# Tuning a minibinder against a bacterial glutaredoxin

Exposed aromatic rings and charged side chains ask different things of a binding partner. Rings offer broad surfaces to cover, while charges are costly to take out of water without a suitable partner. This site on a glutaredoxin from Rhodobacterales mixes the two, with tryptophans and a tyrosine set among arginines and an aspartate.

The target sequence is: MRKIFSQKNLHPNISKQVLEYHKEVINEVEEAIEENQIVIVGMRWNDAVWQAKRNFRKAGKKFKYLEYGSYTNGWRKRLALKMWSGWPTFPMIFIDQKLIGGNSDLRKLLKSDKL

The starting design, an 84-residue minibinder, is: NEEEYDIYIGFLIVKEQFKIFLEDVKKGKLSKDDILLKIKVKKEYLKSFKKISEDFKDKELKELVSKKEIEKMIKILEKIEKEQ

Predicted starting complex, target first:
Amino acid sequence: MRKIFSQKNLHPNISKQVLEYHKEVINEVEEAIEENQIVIVGMRWNDAVWQAKRNFRKAGKKFKYLEYGSYTNGWRKRLALKMWSGWPTFPMIFIDQKLIGGNSDLRKLLKSDKL
Amino acid sequence: NEEEYDIYIGFLIVKEQFKIFLEDVKKGKLSKDDILLKIKVKKEYLKSFKKISEDFKDKELKELVSKKEIEKMIKILEKIEKEQ
Repeated sequence: MRKIFSQKNLHPNISKQVLEYHKEVINEVEEAIEENQIVIVGMRWNDAVWQAKRNFRKAGKKFKYLEYGSYTNGWRKRLALKMWSGWPTFPMIFIDQKLIGGNSDLRKLLKSDKL
Repeated sequence: NEEEYDIYIGFLIVKEQFKIFLEDVKKGKLSKDDILLKIKVKKEYLKSFKKISEDFKDKELKELVSKKEIEKMIKILEKIEKEQ
């Protein structure tokens, strides 16, 4: 099992740089998660994002959507989000302040009615 | 320049995804609804790449984000769409 590298093990010379990398993007997502039961973090032109929104709408669930760029821009912001969450793809779906994964994970939760 | 290079890298990514999509369609791995949604999304970003590349200042990058290749990809998507 791959370990997650602890921030307490960051050398002091680079810890601020790592922890401050696009922190405004991270803060925006954290605020959304605190304020909304369901948050979808995604990017433009992503069919899995479209499907996640559709799946929540069909289930009668309200959600907050945050979009960070597209194939033509925003890759650094999306990199920061991946570094922060540990999740390697978009969408990133948060329910009750927990990262549940992407659209395939959402479909599993909806099928089992554990949402 | 850096912006145009980032766009070119994005184009390489979508070309690889396009090849995978064609394989998935051929192998019958996707439902009709999934195919139609993926085609809609792919046509949208391919048209955006075509429009953006027309204004490239870097001559080499403009050739690499080929208008003719994009148009061919869109025609392939339209053919698949009609077959559904």

The structures here are modeled, and every effect on binding is a prediction drawn from them, with nothing measured.

The binder meets the target with helices 1 and 2. Each variant makes one swap in the current lead, meaning the best design so far, which at first is the starting design.

1. Carrying Y45D, the binder is predicted to bind far worse than the current lead. Its Y45, on helix 2, lies against target W45 and Y71, and with aspartate there the model finds no reliable binding arrangement. A small charged group is probably a poor substitute for a ring among rings. Y45 stays.

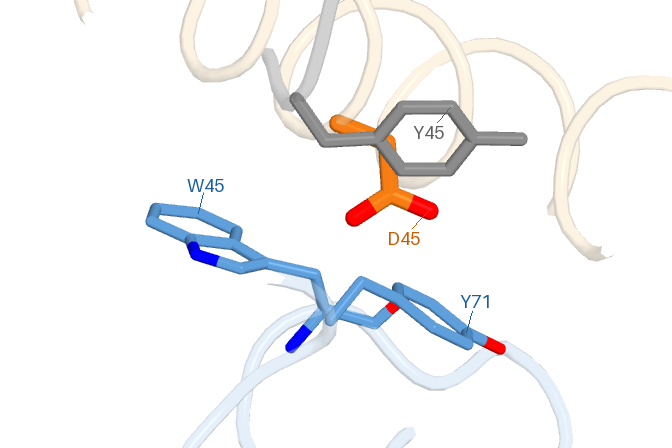
Binder swap Y45D beside target W45 and Y71, with the old side chain in gray, the new one in orange and target residues in blue. Here and below, any dashes link polar atoms that lie close in one sampled model; the text follows the consensus of the predictions, so the two can differ.

2. In silico, the V14F variant's affinity declines sharply relative to the current lead. V14, on helix 1, rests against target Y71, but the phenylalanine version cannot be placed with confidence. The ring may be too big for the space valine fills, and the swap is dropped.

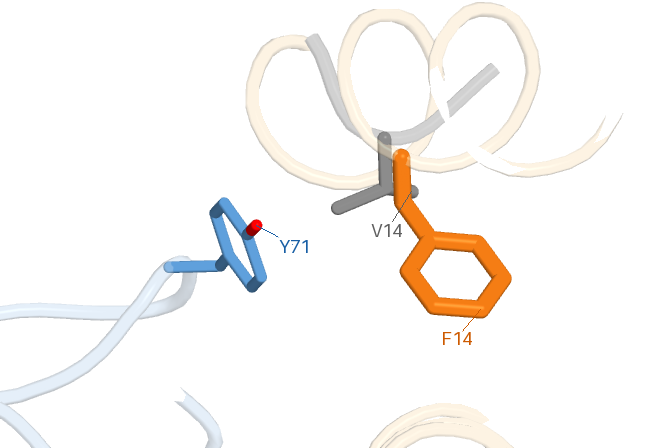
Binder swap V14F beside target Y71.

3. Per the model, V41F probably enhances recognition of the target by a wide margin. Valine at this helix 2 position touches target W45 and D47. Phenylalanine keeps those contacts and also reaches target N46 and W50, which suggests that it fills space valine leaves open. This variant becomes the current lead.

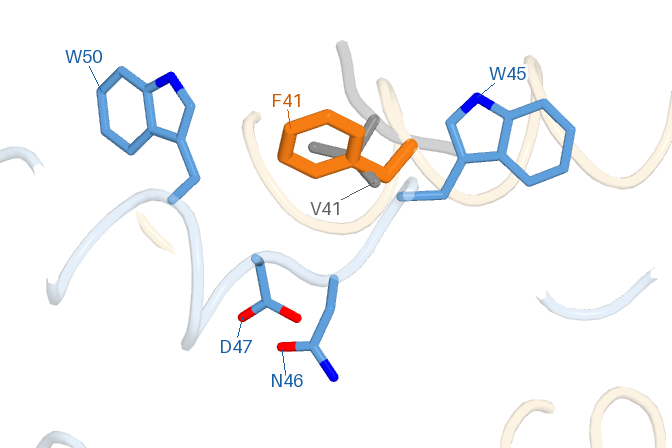
Binder swap V41F with target W45, N46, D47 and W50.

4. With K42Q, the binder is expected to bind worse than the current lead. Neither lysine nor glutamine at this helix 2 position makes a lasting contact with the target, so the contacts do not explain the loss. K42 is kept.

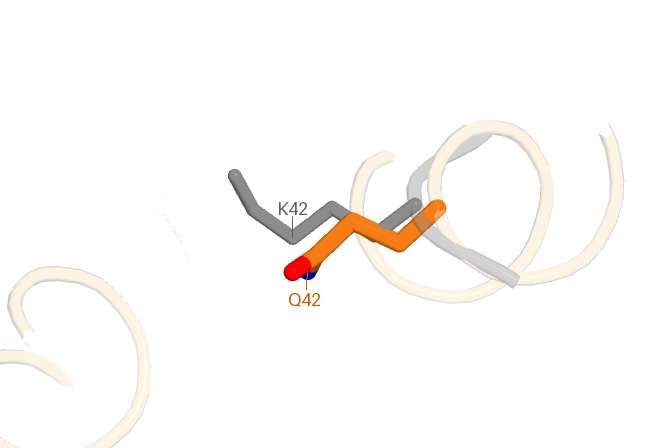
Binder swap K42Q, with no target residue near enough to draw.

5. The computed affinity of Y45D, now made alongside F41, falls far below that of the current lead. Removing the tyrosine that meets target W45 and Y71 again leaves the complex uncertain. The binder's new ring, a helical turn away, apparently cannot stand in for it, and the lead is unchanged.

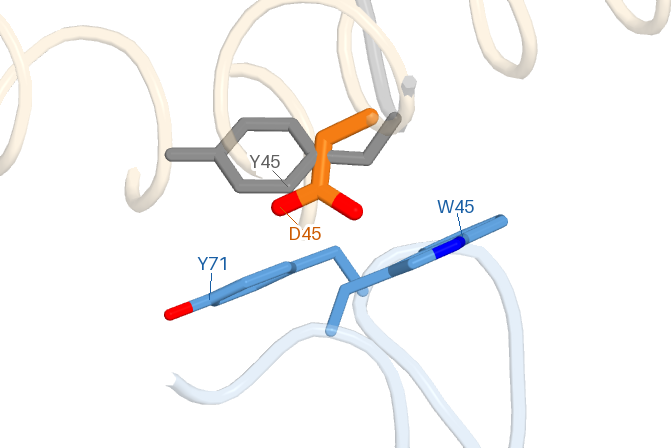
The binder's Y45D variant laid onto the earlier design's pose, with target W45 and Y71.

6. According to the model, D34E probably leaves recognition of the target intact. In the current lead, D34 on helix 2 only grazes target Q51, and the longer glutamate finds no regular partner. So marginal a contact seems to matter little. With nothing gained, D34 remains.

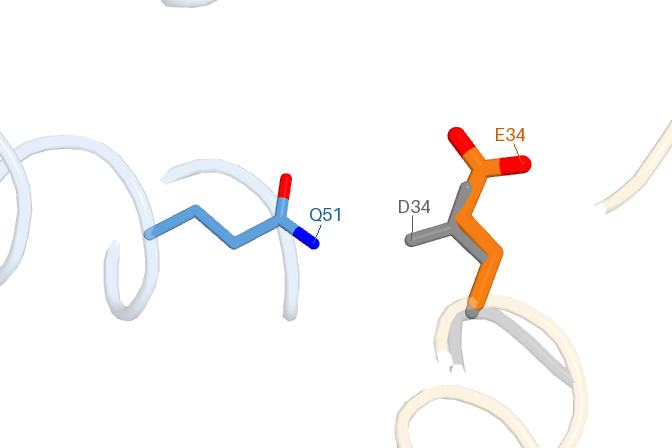
Binder swap D34E near target Q51.

7. Carrying G10E, the binder is predicted to bind much worse than the current lead. G10, on helix 1, just brushes target Y71, whereas glutamate presses against target Y71 and W75 and forms a salt bridge with R78. Elsewhere, binder E44 gains contact with target W45, but binder Q17 loses its hydrogen bond and packing with target Y71, and binder F41 loses target N46. Inserting a side chain here may unsettle the surrounding fit by more than the salt bridge repays. Glycine stays.

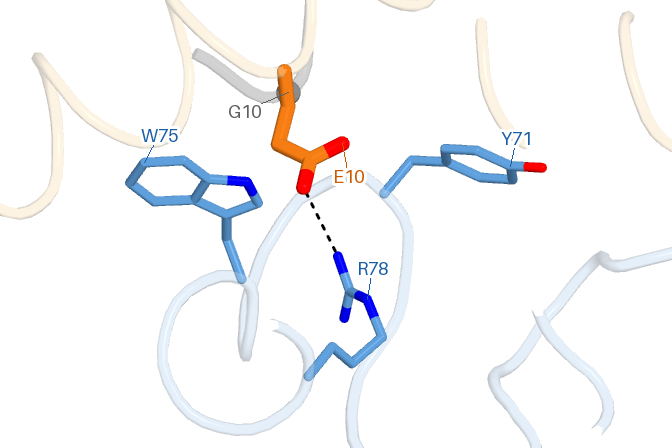
Binder swap G10E with target Y71, W75 and R78.

8. In silico, the D34Q variant's affinity is on par with the current lead. Aspartate's faint contact with target Q51 gives way to a glutamine with no consistent contact, while binder E44 settles against target W45. The negative charge at position 34 appears dispensable, but the swap is not adopted.

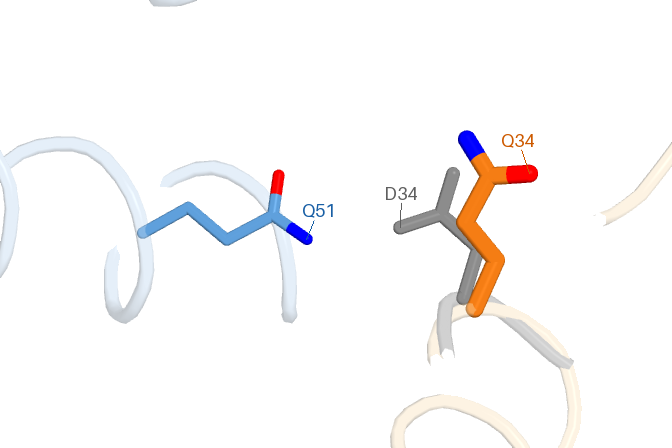
Binder swap D34Q near target Q51.

9. Per the model, E44I probably makes little difference to recognition. Glutamate at this helix 2 position skims target W45, and isoleucine sits more fully against it, while binder F41 loses contact with target N46. The gain and loss may cancel, and the lead keeps E44.

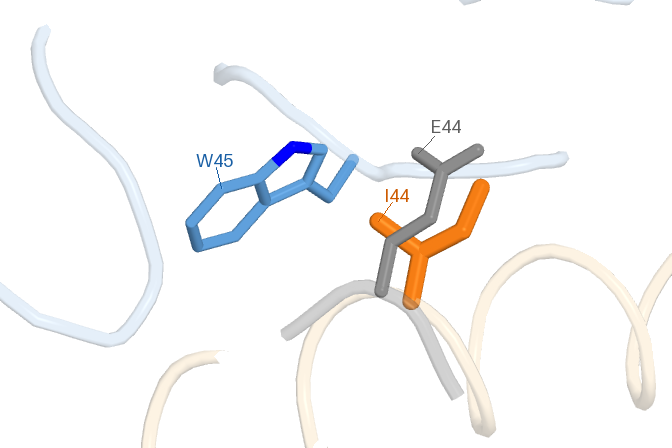
Binder swap E44I beside target W45.

10. With K38N, the binder is expected to bind far worse than the current lead. K38, on helix 2, forms a salt bridge with target D47, and the asparagine variant yields no dependable complex. Being shorter and neutral, asparagine presumably cannot replace that pairing. K38 is retained.

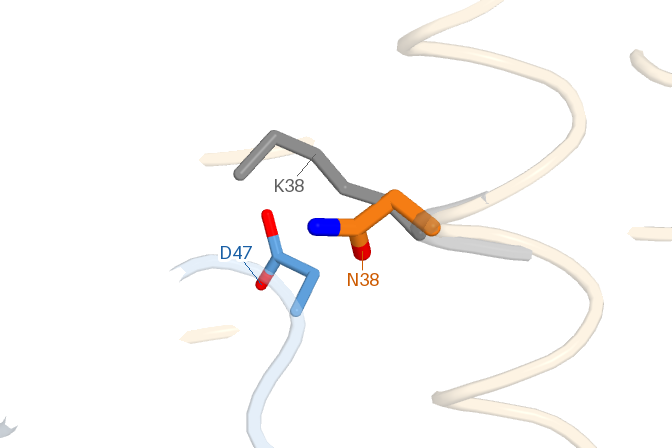
The binder's K38N variant laid onto the earlier design's pose, with target D47.

11. The V14L variant's modeled affinity drops steeply from that of the current lead. Valine sits against target Y71, whereas leucine leaves the binder's placement in doubt. Leucine and phenylalanine are both hydrophobic and both larger than valine, so size or shape is the likely constraint. V14 stays.

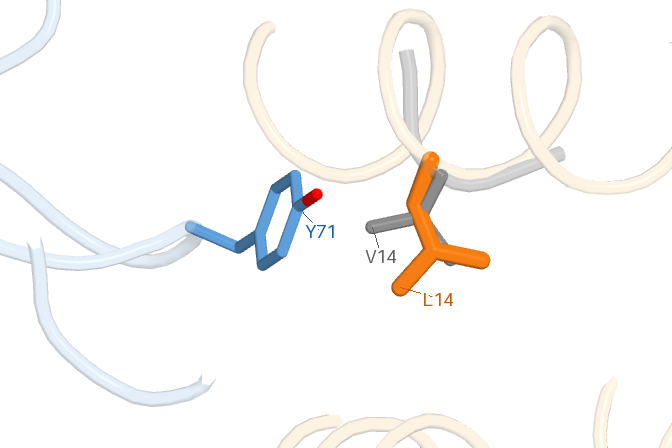
Binder swap V14L beside target Y71.

12. The model suggests that I7E probably impairs recognition severely. I7, on helix 1, makes only light contact with target T72 in the current lead, yet glutamate there gives no trustworthy docked structure. That contact alone hardly explains the loss, though a charge may be unwelcome in a partly sheltered spot. The swap is discarded.

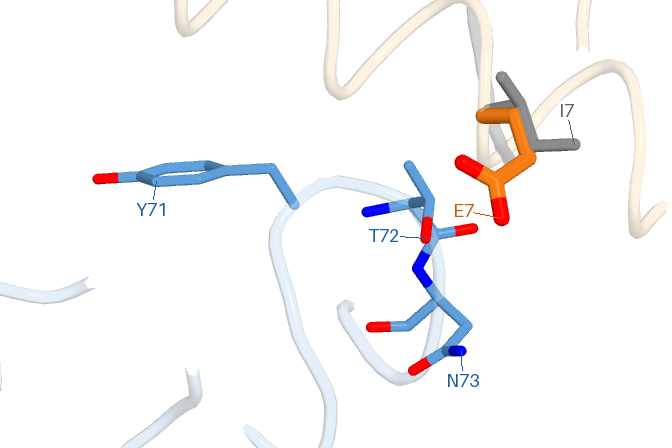
The binder's I7E variant laid onto the earlier design's pose, with target Y71, T72 and N73.

13. Carrying K38L, the binder is predicted to bind far worse than the current lead. Leucine trades the salt bridge with target D47 for contact with target W50. Around it, binder K42 pairs with target D47, and binder D34 touches target W50 and forms a salt bridge with target R54. Meanwhile, binder L37 leaves target D47 and Q51, and binder Q17 stops packing against target Y71. Taken with K38N, this suggests that the original charge pair holds an alignment that substitute bridges do not restore. Lysine stays.

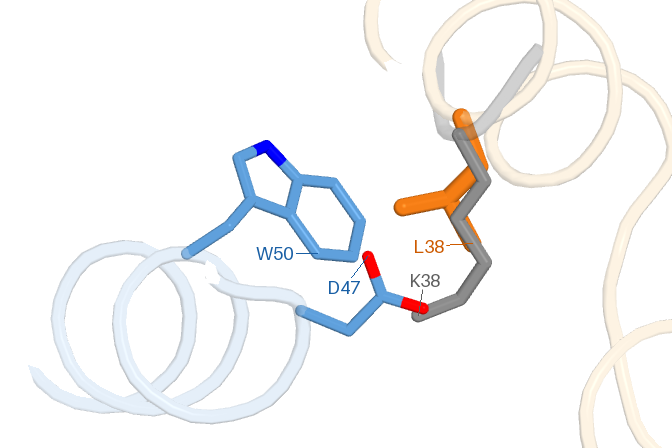
Binder swap K38L, with the old binder laid onto the new pose beside target D47 and W50.

14. In silico, the I13E variant's affinity improves greatly over the current lead. Both side chains at this helix 1 position lie against target Y71. Binder E44 gains contact with target W45, while binder Q17 gives up its hydrogen bond and packing with target Y71. These shifts do not readily explain the gain. Glutamate may suit a partly exposed position near the positive target R78, although no salt bridge to it appears. This variant, with both F41 and E13, becomes the current lead.

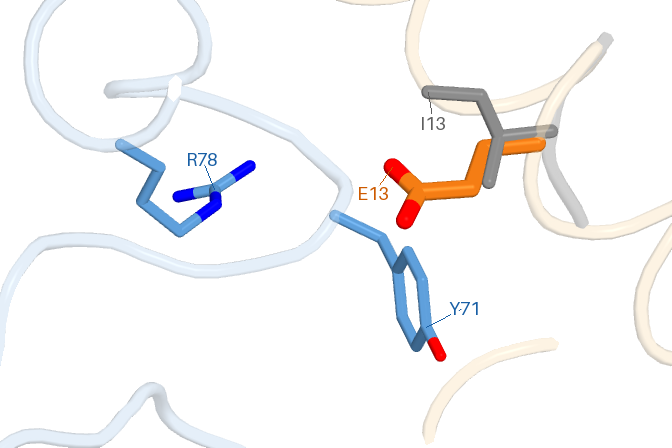
Binder swap I13E with target Y71 and R78.

15. Per the model, D6M probably weakens recognition a great deal. D6, on helix 1, touches and hydrogen-bonds to target W75 and forms a salt bridge with target R76. Methionine keeps only the packing on that tryptophan. Binder I7 also shifts from target T72 to W75, which binder I9 no longer touches. The lost polar interactions are the likeliest cause, and D6 is kept.

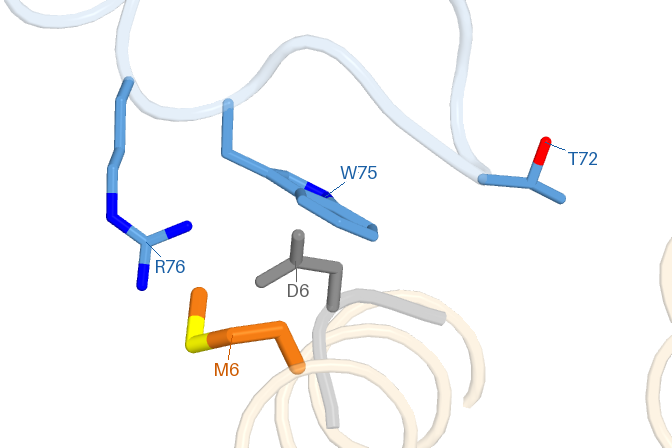
Binder swap D6M with target T72, W75 and R76.

16. With K42Q, now alongside E13, the binder is again predicted to bind worse than the current lead. Neither side chain engages the target consistently. Binder K38 adds packing against target D47, but binder I7 and E44 lose target T72 and W45, respectively. The effect looks indirect, perhaps through longer-range electrostatics or helix stability. K42 remains.

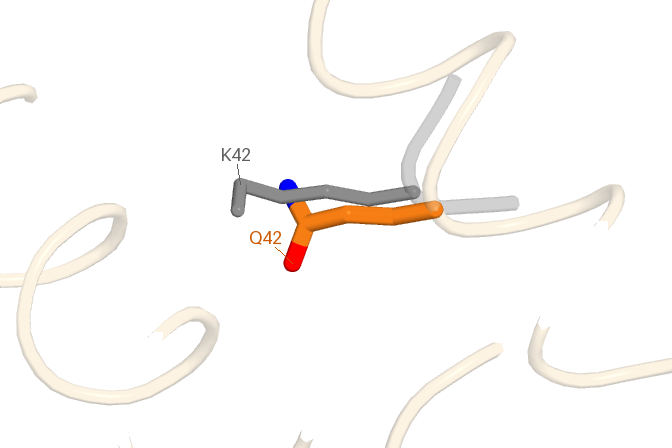
Binder swap K42Q, with no target residue within drawing range.

The best design overall carries V41F and I13E. It is predicted to bind far better than the starting design, and its interface is modeled with confidence.

Its sequence is: NEEEYDIYIGFLEVKEQFKIFLEDVKKGKLSKDDILLKIKFKKEYLKSFKKISEDFKDKELKELVSKKEIEKMIKILEKIEKEQ

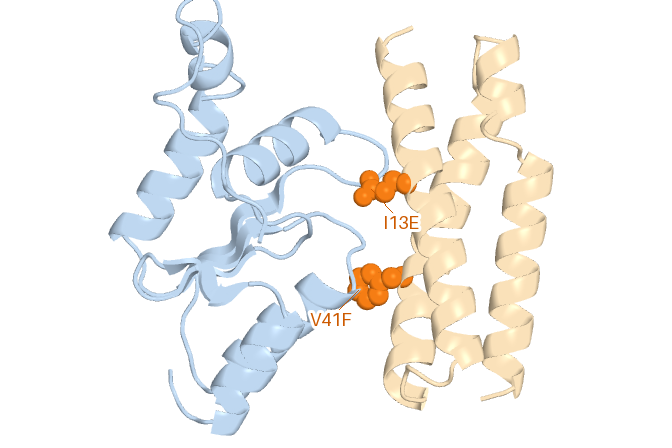
The final complex, with the target in pale blue, the binder in pale orange and the side chains from I13E and V41F as orange spheres.

For this target, the predictions favor an aromatic center supported by well-placed charges. On binder helix 2, that means phenylalanine at 41 to span target W45, N46, D47 and W50, tyrosine at 45 against target W45 and Y71, and lysine at 38 to pair with target D47. Binder L37, S48, F49 and I52 add packing, though no swap tests them. On helix 1, the predictions favor aspartate at 6 for target W75 and R76, and glutamate at 13 and a compact valine at 14 against target Y71.

They disfavor extra bulk at binder position 14, acidic replacements at 7, 10 and 45, and loss of the charge at 6, 38 or even 42, which has no lasting target contact. Positions 34 and 44 tolerate the swaps tried. A new contact, even a salt bridge, is best judged together with what it displaces.